# Side chains at the interface of a minibinder and a DUF433 protein

The starting design is a 65-residue minibinder that rests two helices against its target, a DUF433 domain-containing protein.

Target sequence: MTVQALKKERTSHPYIVKNKDVCDGSPTIEGTRTRVIDIAIEYEVLGRSPDEIIGSHPHVSLYQIHDALSFYYENRDELDQKIKQDREFITILKGKFPSKMV

Starting design: NKEKRRMLERVKRTYRRFILWVAPDLLLRLAKEGKVGAKPTLKEIDEAIKGAKEWIDEVIRALEQ

Computed backbone of the complex, before any changes:
């Protein structure tokens, strides 16, 4: 068993992995630092199509985008909780560091 | 300050995710001000992402002081 295999946790989705050294163990597209929740935000919140998402994620394919979205919807309660925690932290930052643009 | 260091680490660890989250909040505020429609264009989304990056970079600089 290699050090790589010990760090990488495979999921039920063929292109989605968890690795503690990559994005703090958040689900990512294998071989990249692209998080599942990044794809979910672009698709659900920013309204970007999978084709548009690929434009900002070189080395990621359409089937990997769809696999990431599938993983997100299957694990939505857990992943939405992480998104909620990030939103709460952003609110704290906005209070401490206000800007005209934000 | 341990709190500032903790905040800095969290912002750096999740930098891209924070940009993607801040941009929709900015677009919502611009829509309330009548500067952007209910469905923003791709250009407006791109500008909101750039604005979010600028703000987060300022936060990082402030936390590093």
């Amino acid at each position: 068993m290699t050090v790589q295999a010990l760090k990488k946790e495979r999921t039920s989705h063929p292109y989605i992995v968890k690795n503690k050294d990559v994005c703090d163990g958040s689900p990512t597209i294998e071989g990249t630092r692209t998080r599942v929740i990044d794809i979910a935000i672009e698709y659900e919140v920013l309204g970007r199509s999978p084709d548009e998402i690929i434009g900002s994620h070189p080395h990621v394919s359409l089937y990997q985008i769809h696999d990431a979205l599938s993983f997100y919807y299957e694990n939505r309660d857990e992943l939405d909780q992480k998104i909620k925690q990030d939103r709460e932290f952003i609110t704290i930052l906005k209070g401490k560091f206000p800007s005209k643009m934000v | 300050n341990k709190e500032k260091r903790r905040m800095l680490e969290r912002v750096k660890r999740t930098y891209r995710r924070f940009i993607l989250w801040v941009a929709p909040d900015l677009l919502l505020r611009l829509a309330k001000e009548g500067k952007v429609g209910a469905k923003p264009t791709l250009k407006e989304i791109d500008e909101a992402i750039k604005g979010a990056k600028e703000w987060i970079d300022e936060v990082i600089r402030a936390l590093e002081q």

The binder's first helix lies across target I41, F89, I90 and L93, with salt bridges to target E42, D86 and K94. Its second helix covers target F97 and also reaches target L46. All structures and binding effects described here come from prediction rather than measurement. Each design mutates the best one so far, called the incumbent.

## I to K at position 45

Problem: Does this second-helix mutation make the binder hold the target more or less avidly?

Solution: About equally, by prediction, so the start remains the incumbent. Isoleucine only grazes target L46 and R48, whereas lysine hydrogen-bonds to the backbone of target G47 and pairs with E52. Lost salt bridges from binder R13 and R16 may offset these gains.

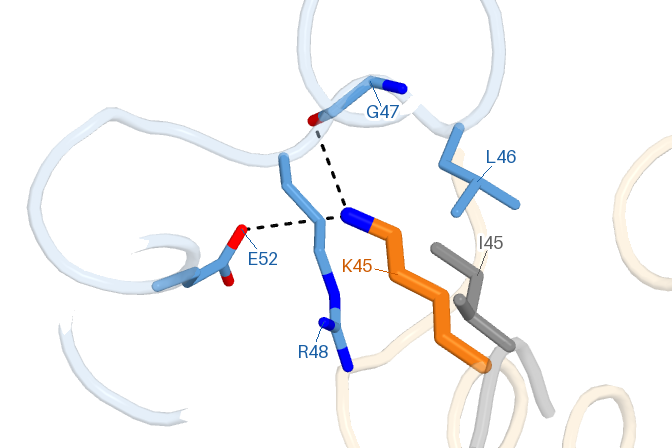
I to K at position 45, with the old side chain gray, the new one orange, and target L46, G47, R48 and E52 blue. These views use one predicted model apiece and draw its polar contacts as dashes; the text goes by what most predictions agree on, which may be fewer bonds.

## P to H at position 24

Problem: Does histidine here make the binder stick better?

Solution: Yes, predicted binding improves, and this design becomes the incumbent. Proline touches target V45 and L46, and histidine only V45, while binder R17 gains target I41. Proline cannot donate a backbone hydrogen bond, so replacing it may ease the first helix.

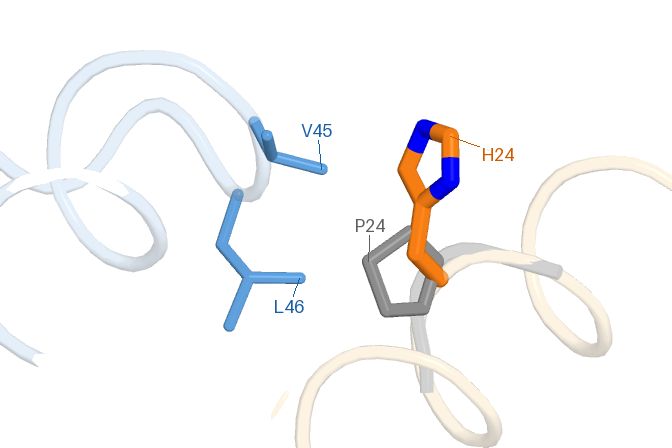
P to H at position 24, beside target V45 and L46.

## D to F at position 25 and L to K at position 63

Problem: What happens to binding with both mutations?

Solution: Predicted binding deteriorates sharply, and the incumbent stays. Binder D25 forms salt bridges with target R87 and K94, and binder L63 lies against target F97. The mutant cannot be placed reliably, but each substitution plausibly removes chemistry that suits its neighbors.

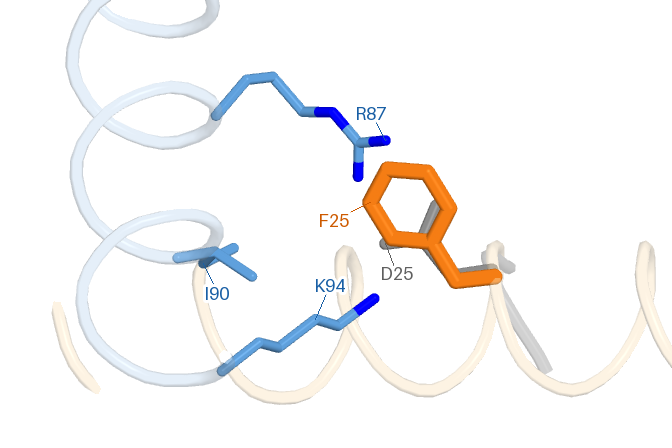
D to F at position 25, laid onto the earlier design's pose, near target R87, I90 and K94.

## R to I at position 10 and V to F at position 11

Problem: Does the binder attach better after these first-helix mutations?

Solution: No, it is predicted to attach less well, and both are dropped. In the incumbent, both residues touch target F89, with R10 also bonding to the target's Q85 backbone and V11 meeting its L93. The mutant's placement is uncertain, so a lost hydrogen bond and crowding are only possible causes.

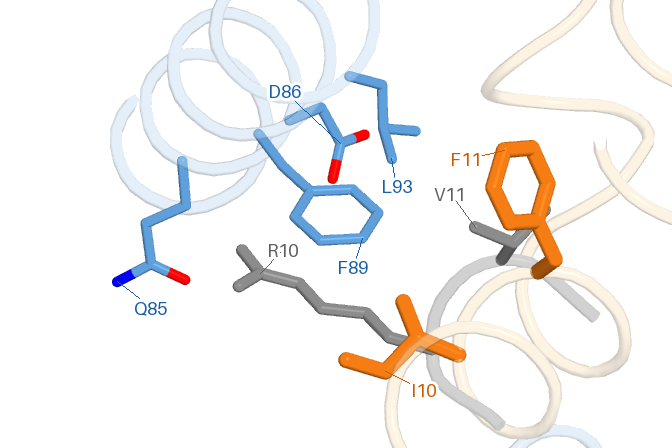
R to I at position 10 and V to F at position 11, near target Q85, F89 and L93.

## L to I at position 26 and I to E at position 49

Problem: Does this design bind more or less avidly than the incumbent?

Solution: More avidly, by prediction, and both mutations carry forward. Binder L26 only skims target M101 and V102, whereas isoleucine settles against V102. Position 49 goes from brushing target R48 to having no consistent partner. Closer packing or a more polar exposed surface could help, but the effects cannot be separated.

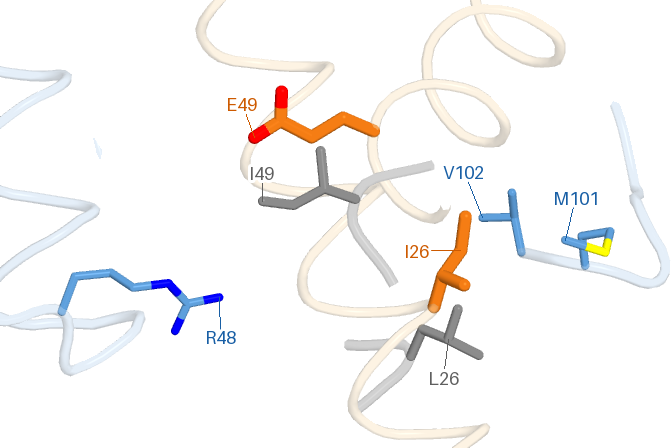
L to I at position 26 and I to E at position 49, with target R48, M101 and V102.

## M to Y at position 7 and L to H at position 20

Problem: Do these two rings on the first helix make the binder stick better?

Solution: No, predicted binding stays roughly level, and neither is kept. Tyrosine retains target F89 and K96 and adds I92. Histidine retains target E42 and trades D38 for I41 and L46. Contacts lost elsewhere, with target D86 and F97, may cancel the additions.

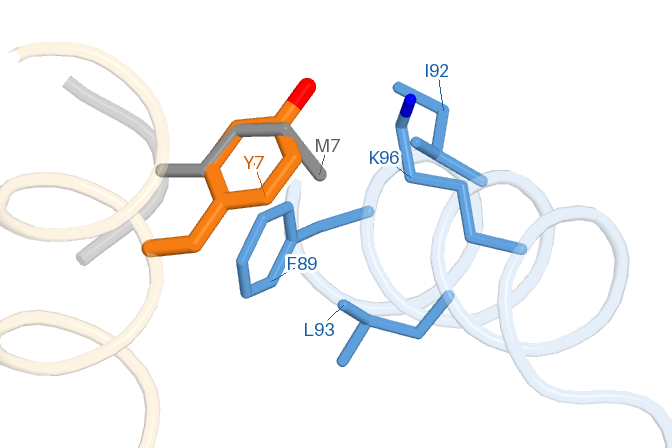
M to Y at position 7, among target F89, I92, L93 and K96.

## I to W at position 45 and V to E at position 59

Problem: What happens when the second helix carries this pair?

Solution: Predicted binding falls steeply, so the incumbent stands. Its I45 rests on target R48 and its V59 on target F97. No dependable arrangement emerges for the mutant. A charge beside F97 may be costly, though the bulky tryptophan could also contribute.

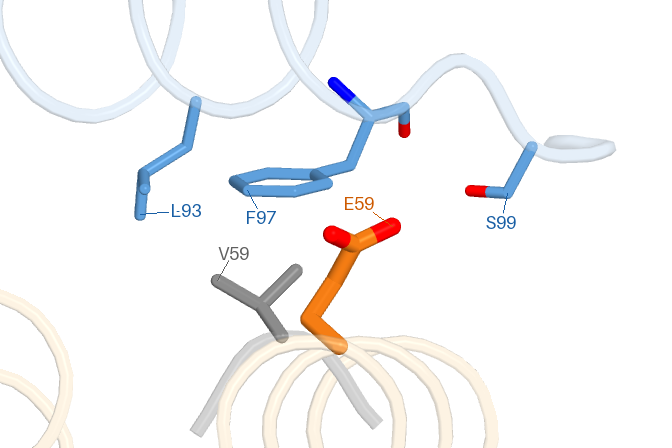
V to E at position 59, near target L93, F97 and S99.

## F to L at position 18

Problem: Does the binder attach better with leucine here?

Solution: Yes, it is predicted to, and this design takes over. Within the first helix, leucine keeps phenylalanine's contacts with target F89 and I90 but leaves D86. Binder M7 gains target L93, and binder D46 pairs with target R48. The smaller hydrophobic residue may let the helices seat more comfortably.

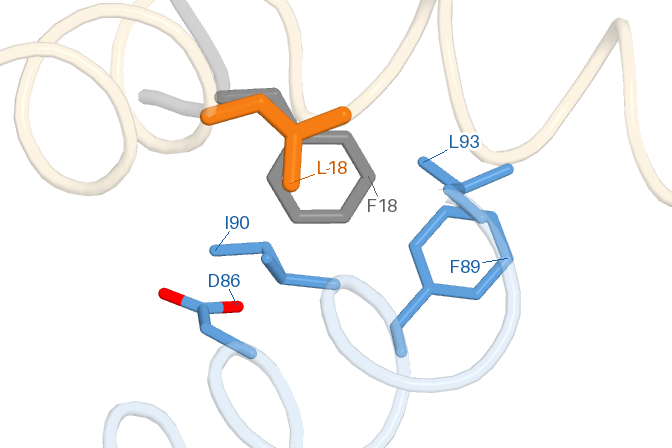
F to L at position 18, with target D86, F89, I90 and L93.

## L to W at position 20 and W to I at position 21

Problem: Does this design bind more or less avidly?

Solution: The prediction is about equal, leaving the incumbent in place. Tryptophan at 20 meets the same target residues as leucine: D38, I41, E42 and L46. Isoleucine at 21 gives up target I41, V45, I83 and a hydrogen bond to D86, suggesting that those contacts are dispensable or compensated here.

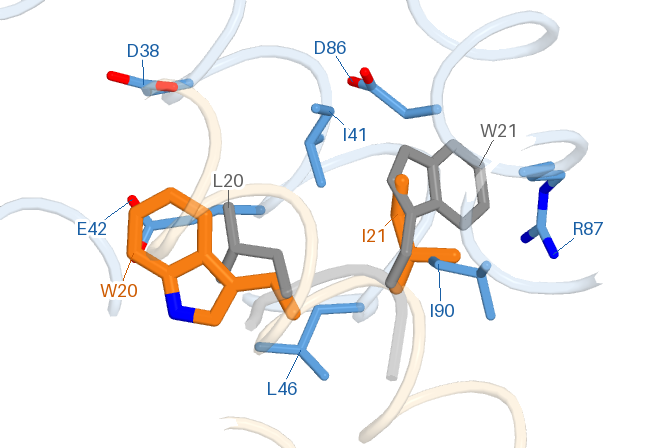
L to W at position 20 and W to I at position 21, with target I41, E42, D86 and I90.

## L to E at position 63

Problem: Does glutamate near the binder's end make it stick better?

Solution: No, predicted binding is far worse, and leucine stays. Both residues touch target F97, but with glutamate the binder shifts, losing the salt bridge from its R16 to target E42 and the contact from its V11 to target F89. The aromatic F97 probably prefers a nonpolar partner.

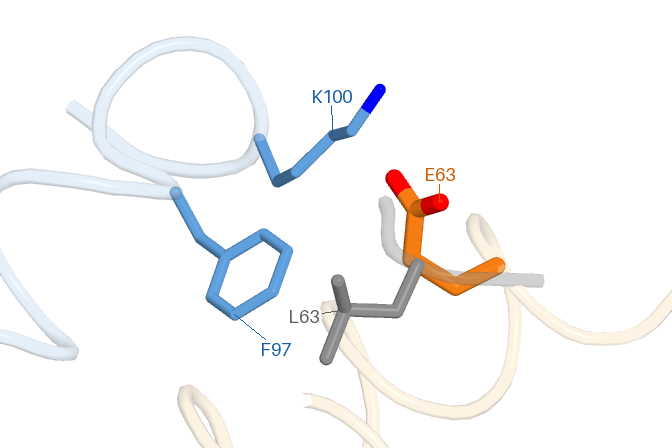
L to E at position 63, with the old binder laid onto the new pose, near target F97 and K100.

## H to Y at position 24

Problem: What happens to binding with tyrosine here?

Solution: It is predicted to improve, making this the incumbent. Both rings lie against target V45, and nothing changes elsewhere, so the contacts do not explain the gain.

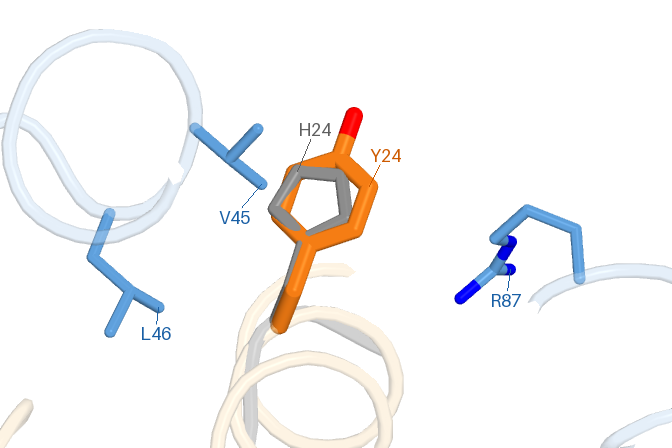
H to Y at position 24, near target V45, L46 and R87.

## L to Y at position 27 and E to R at position 49

Problem: Does the binder attach better after these mutations?

Solution: No, modelled binding weakens, and neither is retained. The incumbent's E49 now forms a salt bridge with target R48, while its L27 grazes target L46. Neither replacement finds a lasting partner. Reversing the charge near R48 is a plausible cause, though it is not tested alone.

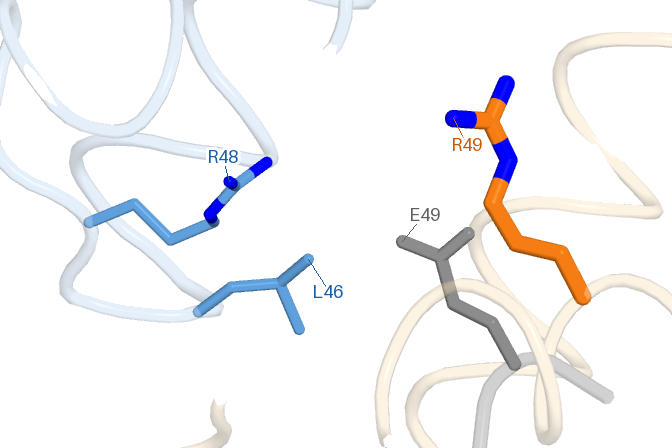
E to R at position 49, near target L46 and R48.

## W to K at position 55

Problem: Does lysine here give more or less avid binding?

Solution: Less avid, by prediction, so tryptophan stays. From the second helix it spans target L93, K94, F97, S99 and V102 and hydrogen-bonds to the F97 backbone. Lysine instead reaches target M101 and the V102 backbone. Its thin chain apparently cannot replace the broad ring.

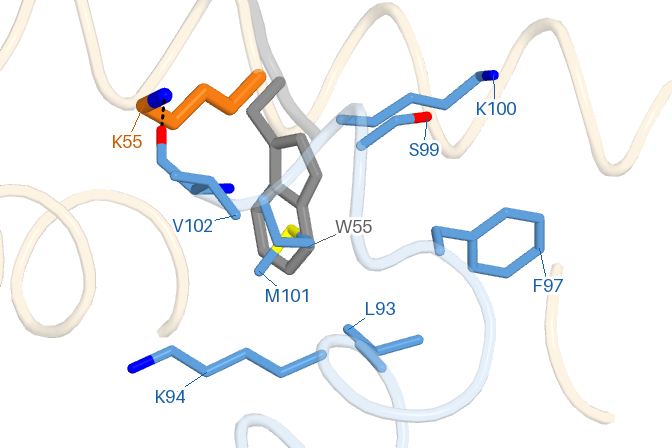
W to K at position 55, among target L93, K94, F97, M101 and V102.

## W to L at position 21 and I to K at position 45

Problem: Does this pair make the binder stick better?

Solution: Yes, predicted binding improves greatly, and both carry forward. Leucine keeps target I41, I83, D86 and I90, giving up V45, R87 and the hydrogen bond to D86. Lysine replaces packing against target L46 with hydrogen bonds to the L46 and G47 backbone. Lysine alone makes little difference in the starting design, which hints at a role for leucine, but the background has changed and credit stays with the pair.

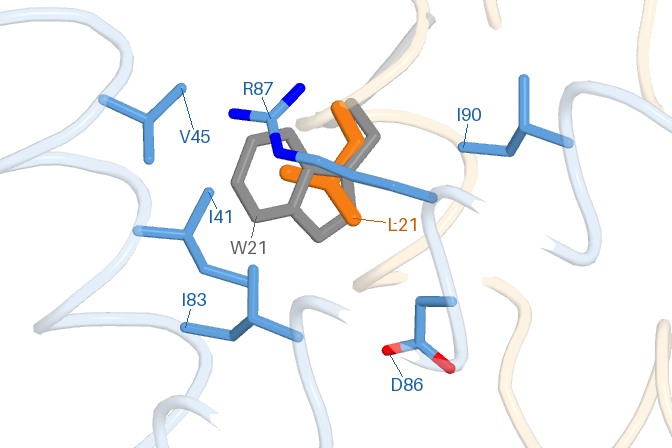
W to L at position 21, among target I41, I83, D86 and I90.

## V to Y at position 11

Problem: What happens to binding when tyrosine replaces this valine?

Solution: Predicted binding deteriorates badly, and valine stays. Valine touches target F89 and L93, while tyrosine keeps only L93. Together with the earlier design carrying phenylalanine here, this suggests too little room for a ring.

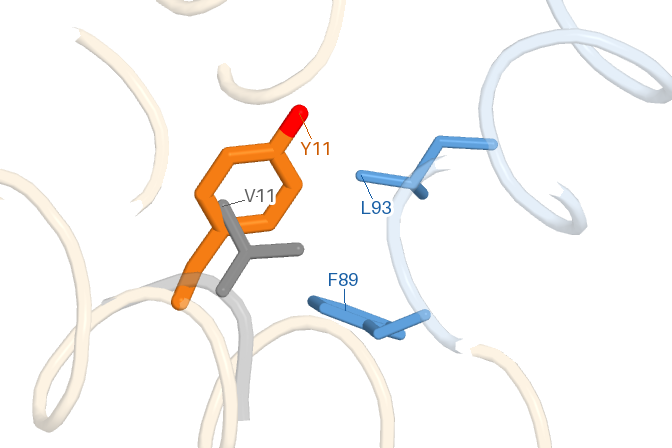
V to Y at position 11, beside target F89 and L93.

## R to V at position 29

Problem: Does the binder attach better with valine late in the first helix?

Solution: No, computed binding is much as before, and the incumbent remains. Arginine lies against target M101 and hydrogen-bonds to its backbone, whereas valine scarcely reaches it. Binder I26 picks up M101, perhaps compensating.

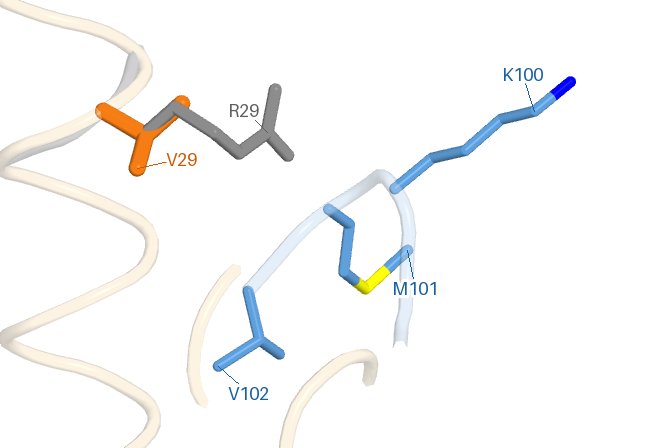
R to V at position 29, near target K100, M101 and V102.

## L to P at position 20 and V to N at position 22

Problem: Does this design bind more or less avidly?

Solution: Far less avidly, by prediction, and both mutations are dropped. Leucine covers target D38, I41, E42 and L46, but proline retains only I41. Asparagine exchanges valine's packing against target I90 and V102 for a hydrogen bond to K94. Binder R16 also loses its salt bridge to target E42. Reduced packing and a helix distorted by proline could both contribute.

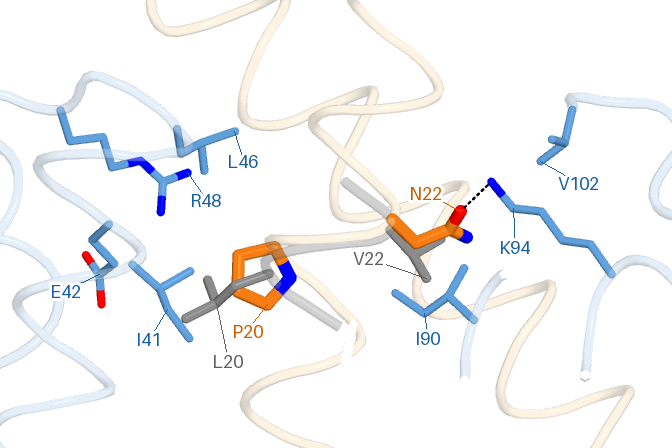
L to P at position 20 and V to N at position 22, with target I41, E42, I90, K94 and V102.

## R to A at position 29 and K to T at position 45

Problem: Do these shorter side chains make the binder stick better?

Solution: No, predicted binding hardly moves, and the incumbent stays. Alanine loses the bond to target M101, while threonine moves the hydrogen bonding from target L46 and G47 to R48. Both positions appear tolerant of these replacements.

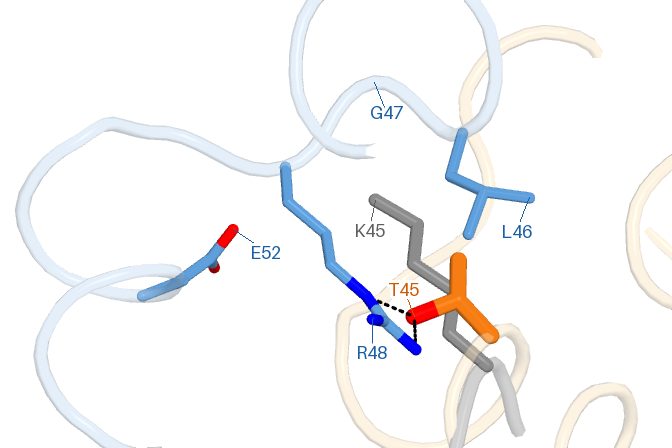
K to T at position 45, near target L46, G47, R48 and E52.

## The best design and what the target wants

The best design overall comes from W to L at position 21 with I to K at position 45. It also carries L18, Y24, I26 and E49, and is predicted to bind far better than the start, with a confidently modelled interface.

Final design: NKEKRRMLERVKRTYRRLILLVAYDILLRLAKEGKVGAKPTLKEKDEAEKGAKEWIDEVIRALEQ

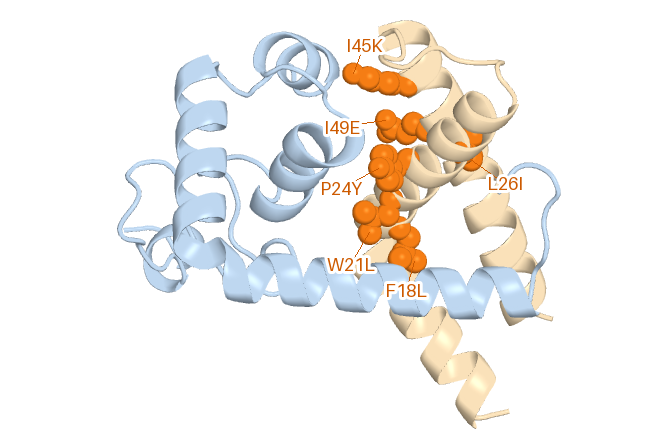
The whole final complex, with the target pale blue, the binder pale orange and side chains that differ from the start as orange spheres.

On the binder's first helix, the predictions favor moderately sized hydrophobic residues: V11 and L18 against target F89, and L20, L21 and V22 across the surface around target I41 and I90. Tyrosine is the preferred residue tried at 24, against target V45. On the second helix, they favor broad W55 and nonpolar L63 around target F97, with binder V59 alongside.

The favored design also pairs binder R16, R17 and D25 with target E42, D86 and K94 respectively, and binder D46 and E49 with target R48, although no single mutation tests these salt bridges. Binder position 29 is more forgiving.

The predictions argue against an aromatic ring at 11 and charged residues facing target F97. Less certainly, because the evidence comes from paired mutations, they disfavor proline at 20, a polar residue at 22, and removing the acids at 25 and 49.